User: The target is a DUF779 domain-containing protein from Erysipelotrichales, possibly just one domain of it, and the binder is a nanobody.

Target sequence: MESTVDVLMVTQLNQILKDNHIEYSLHTVGGCSCCGLKLCCHGQTYDQKALLDIINKYLATKWLIASYQINDPTILYIDSKFNRKEK

Starting nanobody: EVQVVESGGGLVQPGGSLRLSCAASGFIFDSDDSNMAWYRQAPGNQHERVAIILFSGSIAYPDSVKGRFTISRDNAKNTGYLQMNSLKSEDTAVYYCARSYFDADLGKFYPYWGQGTQVTVSS

This is the structural model for those sequences.
Amino acid sequence: MESTVDVLMVTQLNQILKDNHIEYSLHTVGGCSCCGLKLCCHGQTYDQKALLDIINKYLATKWLIASYQINDPTILYIDSKFNRKEK
Amino acid sequence: EVQVVESGGGLVQPGGSLRLSCAASGFIFDSDDSNMAWYRQAPGNQHERVAIILFSGSIAYPDSVKGRFTISRDNAKNTGYLQMNSLKSEDTAVYYCARSYFDADLGKFYPYWGQGTQVTVSS
């Protein structure tokens, strides 16, 4: 299976942000899931590490891990732990 | 089940202070710390989040209360606080505490809300 994130996963991640009162949302970049997810603030800014910690608490239960793009912390990549060597 | 109860509301003059408490009781899911937020709602208005603290200790406030309100918690007492200083008539509202706990076995966050406590700022 490809490591791309589907629409249901994006919906679930956005629900987690909402349930934790975090005023950010995640969106596909350019309509292509291969380019990562854009992290958009629609309210108060928050500590980027704390946001990633919440996202990764959920993703760990799915054998996934998220990270920020090195030079752009508004871009989030989600990878499968099983597929790390194939990349 | 976790129960969340607010206290410390009341009537205060403009410029005064109040400290709200948010006590949680019942069983705690197998997780690190809770996330906590304070909301307020005046009649005819939408909810406004006035403070948040995440399990990492990271804190945020909206501009409307920044510098006047301080969120904190005492994990040993399973209790959180909202210190409200320099209160204005615009701060009059019902204040709600919301807590969120992670259950690692189910892979879910569970939100819990208190019943609200009235804060009235009037001369």

Where do they meet?

Model: The target's site combines helical residues (I16, D19, N20, A50, D53, I54, K57, Y58 and T61) with loop residues (H21 and Q44 through D47). Numbering runs sequentially along each chain and follows no antibody scheme. All structures and binding effects here are computed predictions, not experimental measurements. Each mutant is built on, and compared with, the best design so far, called the template.

User: What does N35Y+S58V do to the nanobody?

Model: The modelled interaction gets much weaker, with no reliable pose. In the template, binder N35 in CDR1 hydrogen-bonds to target N20, while S58 in CDR2 rests against target Y46 and bonds to it through the backbone. Tyrosine may be too bulky, or valine may distort CDR2, but their effects cannot be separated.

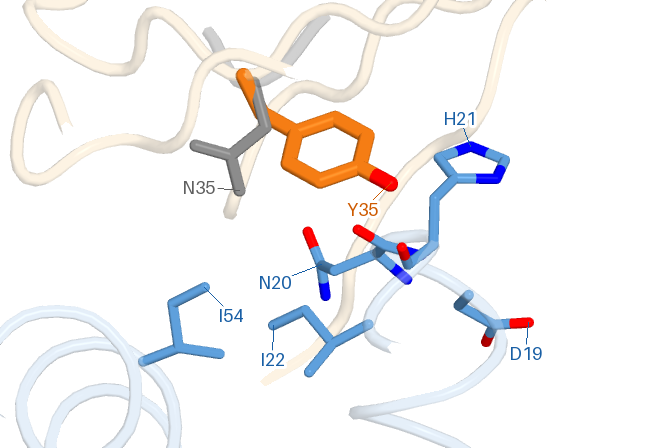
N35Y laid onto the template's pose, with the old side chain gray, the new one orange and target D19, N20, H21, I22 and I54 blue. These views use one predicted model apiece and draw its polar contacts as dashes; the discussion ignores those that don't recur across predictions.

User: And F102W?

Model: It comes out ahead in the prediction and becomes the template. Both rings at this CDR3 position lie against target K57 and T61, while binder L54 loses contact with target I54. The contacts do not explain the gain, though the broader tryptophan may cover the helix more fully.

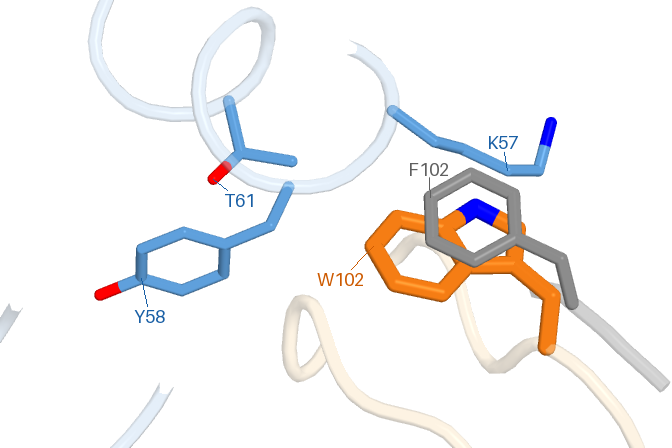
F102W beside target K57, Y58 and T61.

User: How does L54I+S100K fare?

Model: It is predicted to bind far worse and cannot be placed confidently. Binder L54 in CDR2 normally touches target I22 and Y46, and S100 in CDR3 hydrogen-bonds to target N20. A long, charged lysine may not fit where serine does, although either substitution could be responsible.

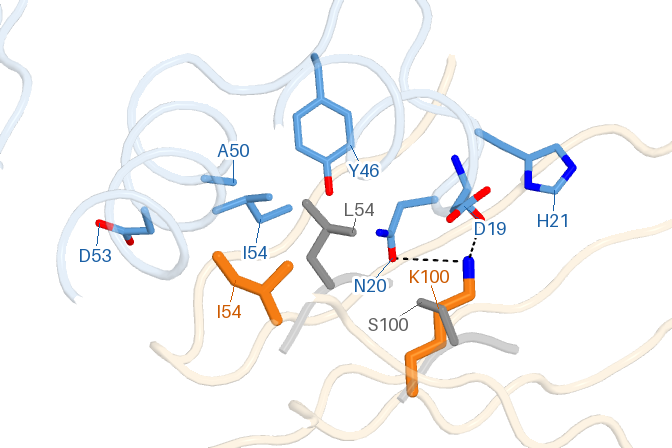
L54I+S100K with target residues including N20, Y46 and I54.

User: What about A60D?

Model: This mutant comes out behind in the prediction. Aspartate keeps alanine's contact from CDR2 to target Y46, but the hydrogen bond between binder Y39 and target H21 disappears. A negative charge near target D47 may be unfavorable.

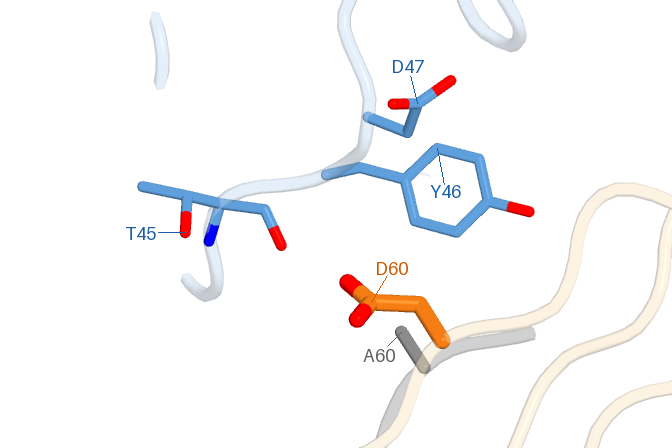
A60D beside target T45, Y46 and D47.

User: What happens with S58A+F109V?

Model: Predicted binding is much worse, and no dependable pose emerges. In the template, S58 contacts target Y46, and F109 in CDR3 spans target I16, N20, I54 and K57. Valine probably cannot fill the ring's space, but the loss of serine may matter too.

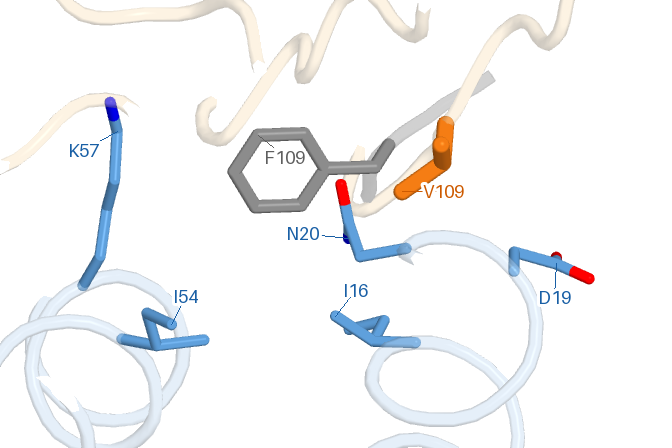
F109V among target I16, D19, N20, I54 and K57.

User: And I52Y+G107A?

Model: The modelled interaction gets stronger, so both substitutions join the template. In CDR2, I52 touches target H21 and Y46, whereas tyrosine meets Y46 and A50 and hydrogen-bonds to the D47 backbone. In CDR3, G107 only grazes the target, whereas alanine sits against Y58 and bonds through its backbone to target Q12.

Elsewhere, binder Y39 and R49 gain bonds to the target backbone and L54 regains target I54, while D33, N35 and A37 lose contacts. Neither substitution can take sole credit.

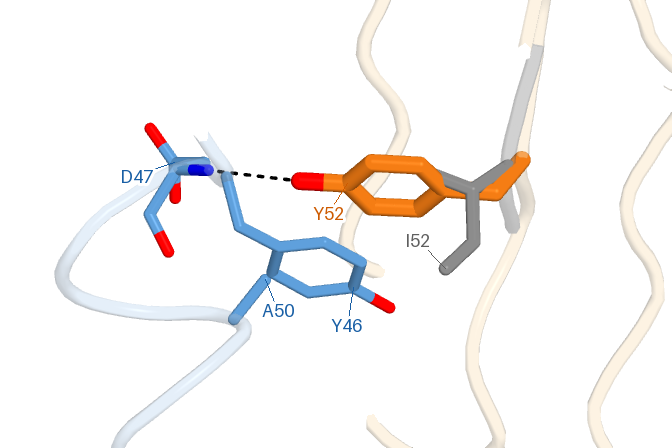
I52Y near target Y46, D47 and A50, with the old binder laid onto the new pose.

User: What does A60H do?

Model: It is predicted to bind better and is carried forward. Alanine has no consistent contact in this template, but histidine reaches target D47 and A50, plausibly filling a gap without aspartate's negative charge. Binder N35 also recovers its bond to target N20, R49 bonds to the target H21 backbone, and F109 meets target I16. Some contacts go, including the bond from binder S56 to target D53.

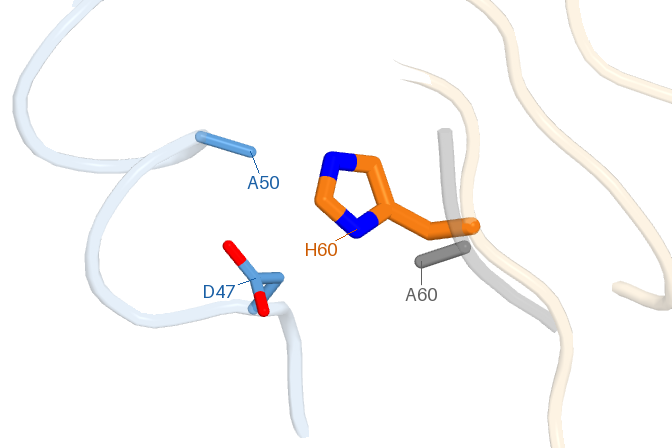
A60H beside target D47 and A50.

User: How about A107F?

Model: It falls far behind in the prediction. Phenylalanine keeps alanine's contacts with target Y58 and T61, adds I16 and bonds through its backbone to N20. However, the pose shifts: CDR2 picks up contacts, while binder N35 loses its bond to target N20 and R49 loses bonds to H21 and Q44. Making room for the ring seems to cost more than it returns.

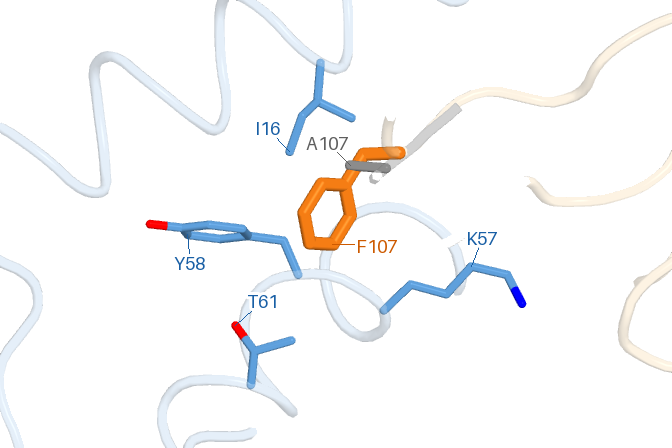
A107F near target I16, K57, Y58 and T61, with the old binder laid onto the new pose.

User: What does L54I do alone?

Model: Predicted binding is essentially unchanged, and the template keeps leucine. Leucine touches target A50 and I54; isoleucine retains only A50, while binder S56 gains a bond to target D53. This tolerance points to S100K as the problem in the earlier pair, although the template has since changed.

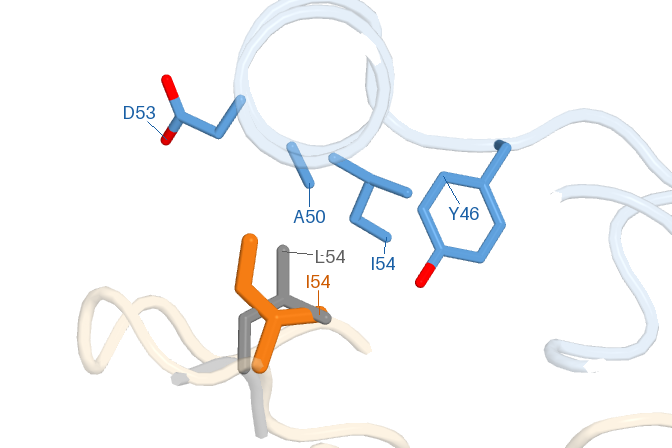
L54I beside target Y46, A50, D53 and I54.

User: And Y52I?

Model: The modelled interaction gets far weaker, leaving the pose uncertain. Isoleucine has neither the ring that lies against target Y46 nor a hydroxyl to offer the D47 backbone. Since the starting design accommodates isoleucine, the interface appears to have grown dependent on tyrosine as other positions changed.

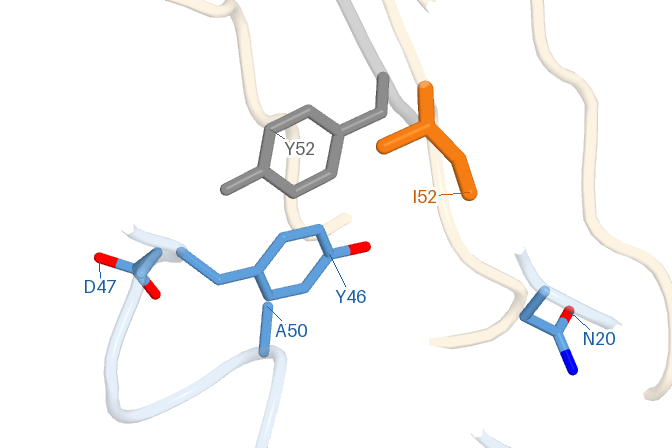
Y52I with target N20, Y46, D47 and A50.

User: What about L54H?

Model: This mutant is predicted to bind much worse, with no trustworthy placement. Leucine's partners, target A50 and I54, are nonpolar and probably make a poor setting for a polar ring.

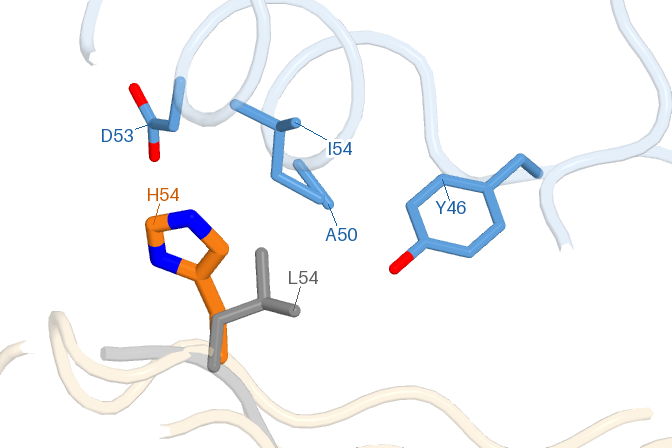
L54H laid onto the template's pose near target Y46, A50, D53 and I54.

User: How does A98H fare?

Model: It comes out ahead in the prediction and enters the template. Alanine at this CDR3 position only brushes target H21. Histidine extends to hydrogen-bond with the D19 backbone and lean against N20. Its reach and polar ring seem to suit this helix end, and no contacts are lost elsewhere.

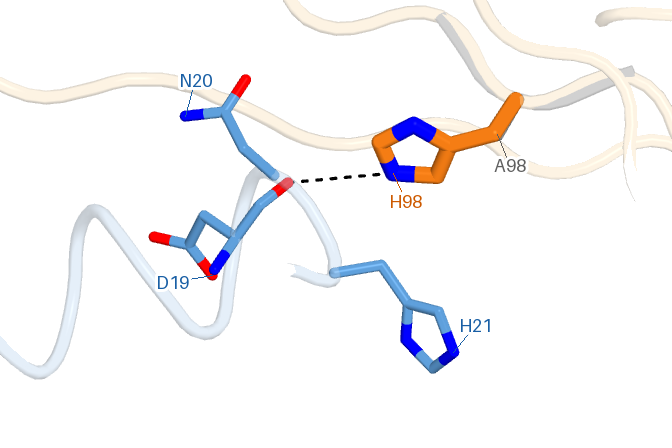
A98H beside target D19, N20 and H21.

User: What happens with F55Q?

Model: The modelled interaction becomes much weaker, and the binder has no convincing pose. F55 in CDR2 lies across target D53, I54 and K57. Flexible, polar glutamine likely cannot replace a flat ring covering the isoleucine and the carbon portions of its charged neighbors.

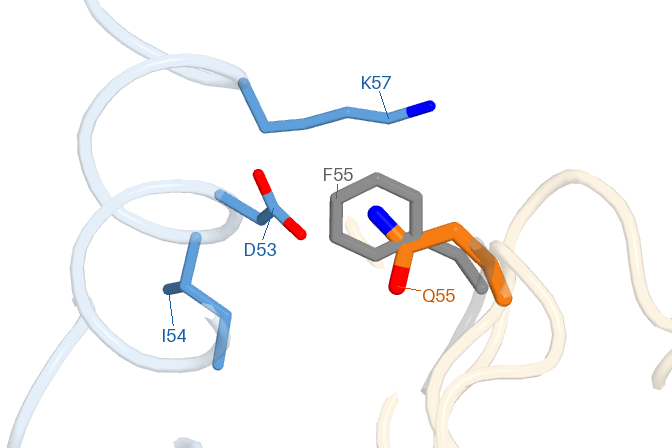
F55Q laid onto the template's pose near target D53, I54 and K57.

User: And D32P?

Model: It finishes about level in the prediction and is not kept. D32 in CDR1 hardly reaches target K57, and proline makes no lasting contact, though binder A107 gains one with target T61. The position appears peripheral.

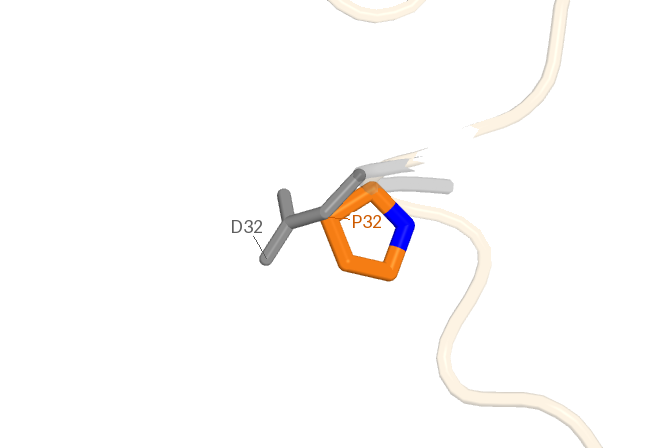
D32P, with no target residue close enough to be drawn.

User: What does L54Y do?

Model: It comes out far behind in the prediction, without a reliable pose. Tyrosine is probably too large for the space leucine occupies against target A50 and I54.

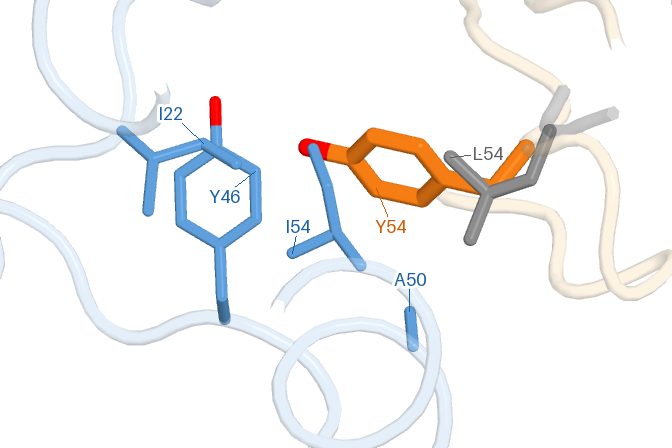
L54Y with target I22, Y46, A50 and I54.

User: And L54D?

Model: Predicted binding is again far worse, and the placement is unresolved. Aspartate is small, so bulk alone cannot explain this position. Burying a charge against target A50 and I54 is likely costly. Together, the variants suggest a need for a medium-sized aliphatic side chain.

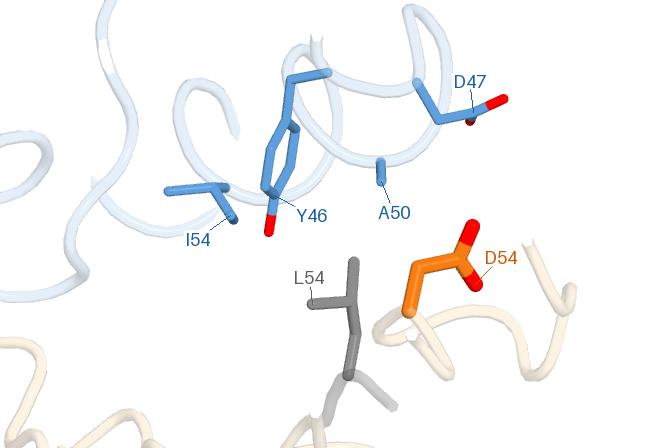
L54D with target Y46, D47, A50 and I54.

User: How about N35E?

Model: The modelled interaction gets much weaker, with no credible pose. Asparagine's short, neutral amide hydrogen-bonds to target N20. Glutamate is longer and charged, and its side chain cannot donate a hydrogen bond. A snug polar site would fit both this result and the earlier pair containing N35Y.

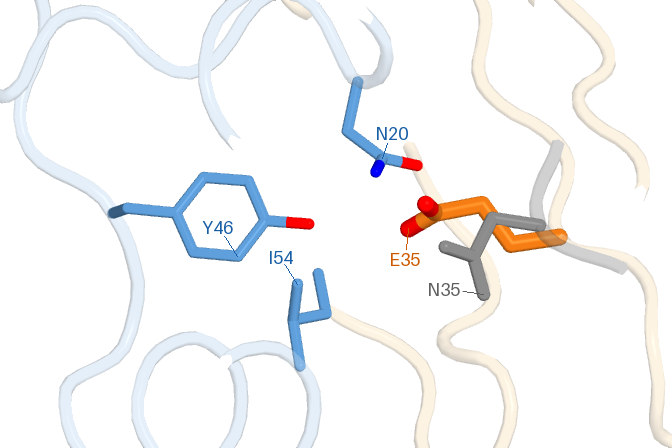
N35E laid onto the template's pose near target N20, Y46 and I54.

User: What happens with H60K?

Model: It is predicted to bind far worse and cannot be positioned with confidence. Histidine rests against target D47 and A50. Lysine might seem a natural partner for D47, but target K49 is also nearby. With aspartate unfavorable in an earlier template too, a compact, largely neutral ring may suit this spot better than either charge.

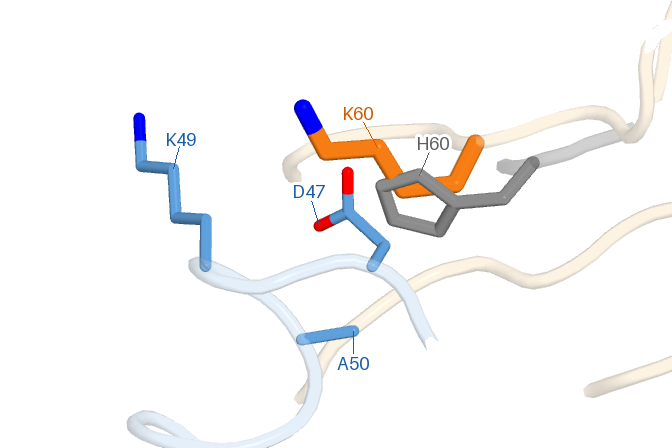
H60K beside target D47, K49 and A50.

User: And D33N?

Model: The modelled interaction holds about steady, and the template stays. D33 in CDR1 forms a salt bridge with target K57, which asparagine only skims, and binder F109 also loses its K57 contact. The bridge apparently adds little, perhaps because water competes for the charges.

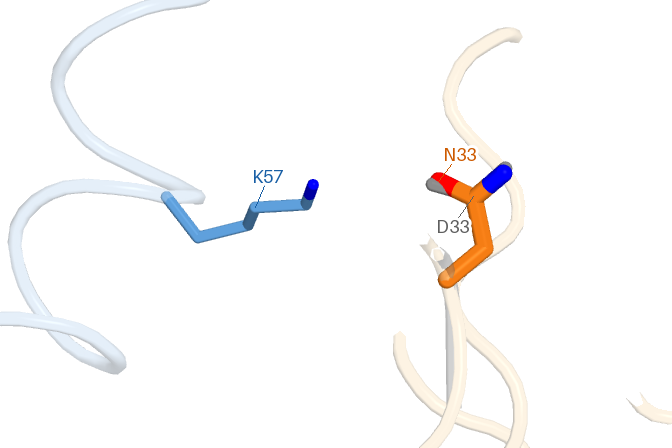
D33N beside target K57.

User: Which design is best overall?

Model: The one carrying I52Y+A60H+A98H+F102W+G107A. It is predicted to bind far better than the starting nanobody, with a confidently modelled interface.

Final sequence: EVQVVESGGGLVQPGGSLRLSCAASGFIFDSDDSNMAWYRQAPGNQHERVAYILFSGSIHYPDSVKGRFTISRDNAKNTGYLQMNSLKSEDTAVYYCHRSYWDADLAKFYPYWGQGTQVTVSS

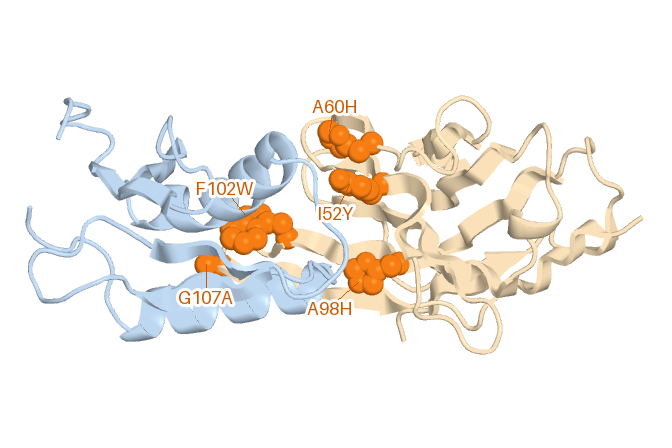
The final complex, with the target pale blue, the binder pale orange and side chains that differ from the start as orange spheres.

User: What does this target want from a binder?

Model: The predictions favor aromatic cover for the target helix running from A50 to T61, supplied by binder F55, W102 and F109, with leucine or isoleucine at 54 and a small residue at 107. Around target Y46 and D47, they favor rings with polar groups, namely binder Y52 and H60.

Near target D19 and N20, they favor hydrogen bonds from binder H98 and the short N35 and S100. Framework Y39, R49 and W113 also engage target H21, though no mutant tests them. Binder positions 32 and 33 tolerate the substitutions tried.

The predictions argue against rings or an acid at 54, glutamine at 55, a return to isoleucine at 52, charge at 35 or 60, and bulk at 107. Lysine at 100 and valine at 109 are suspect too, though each appears only in a pair.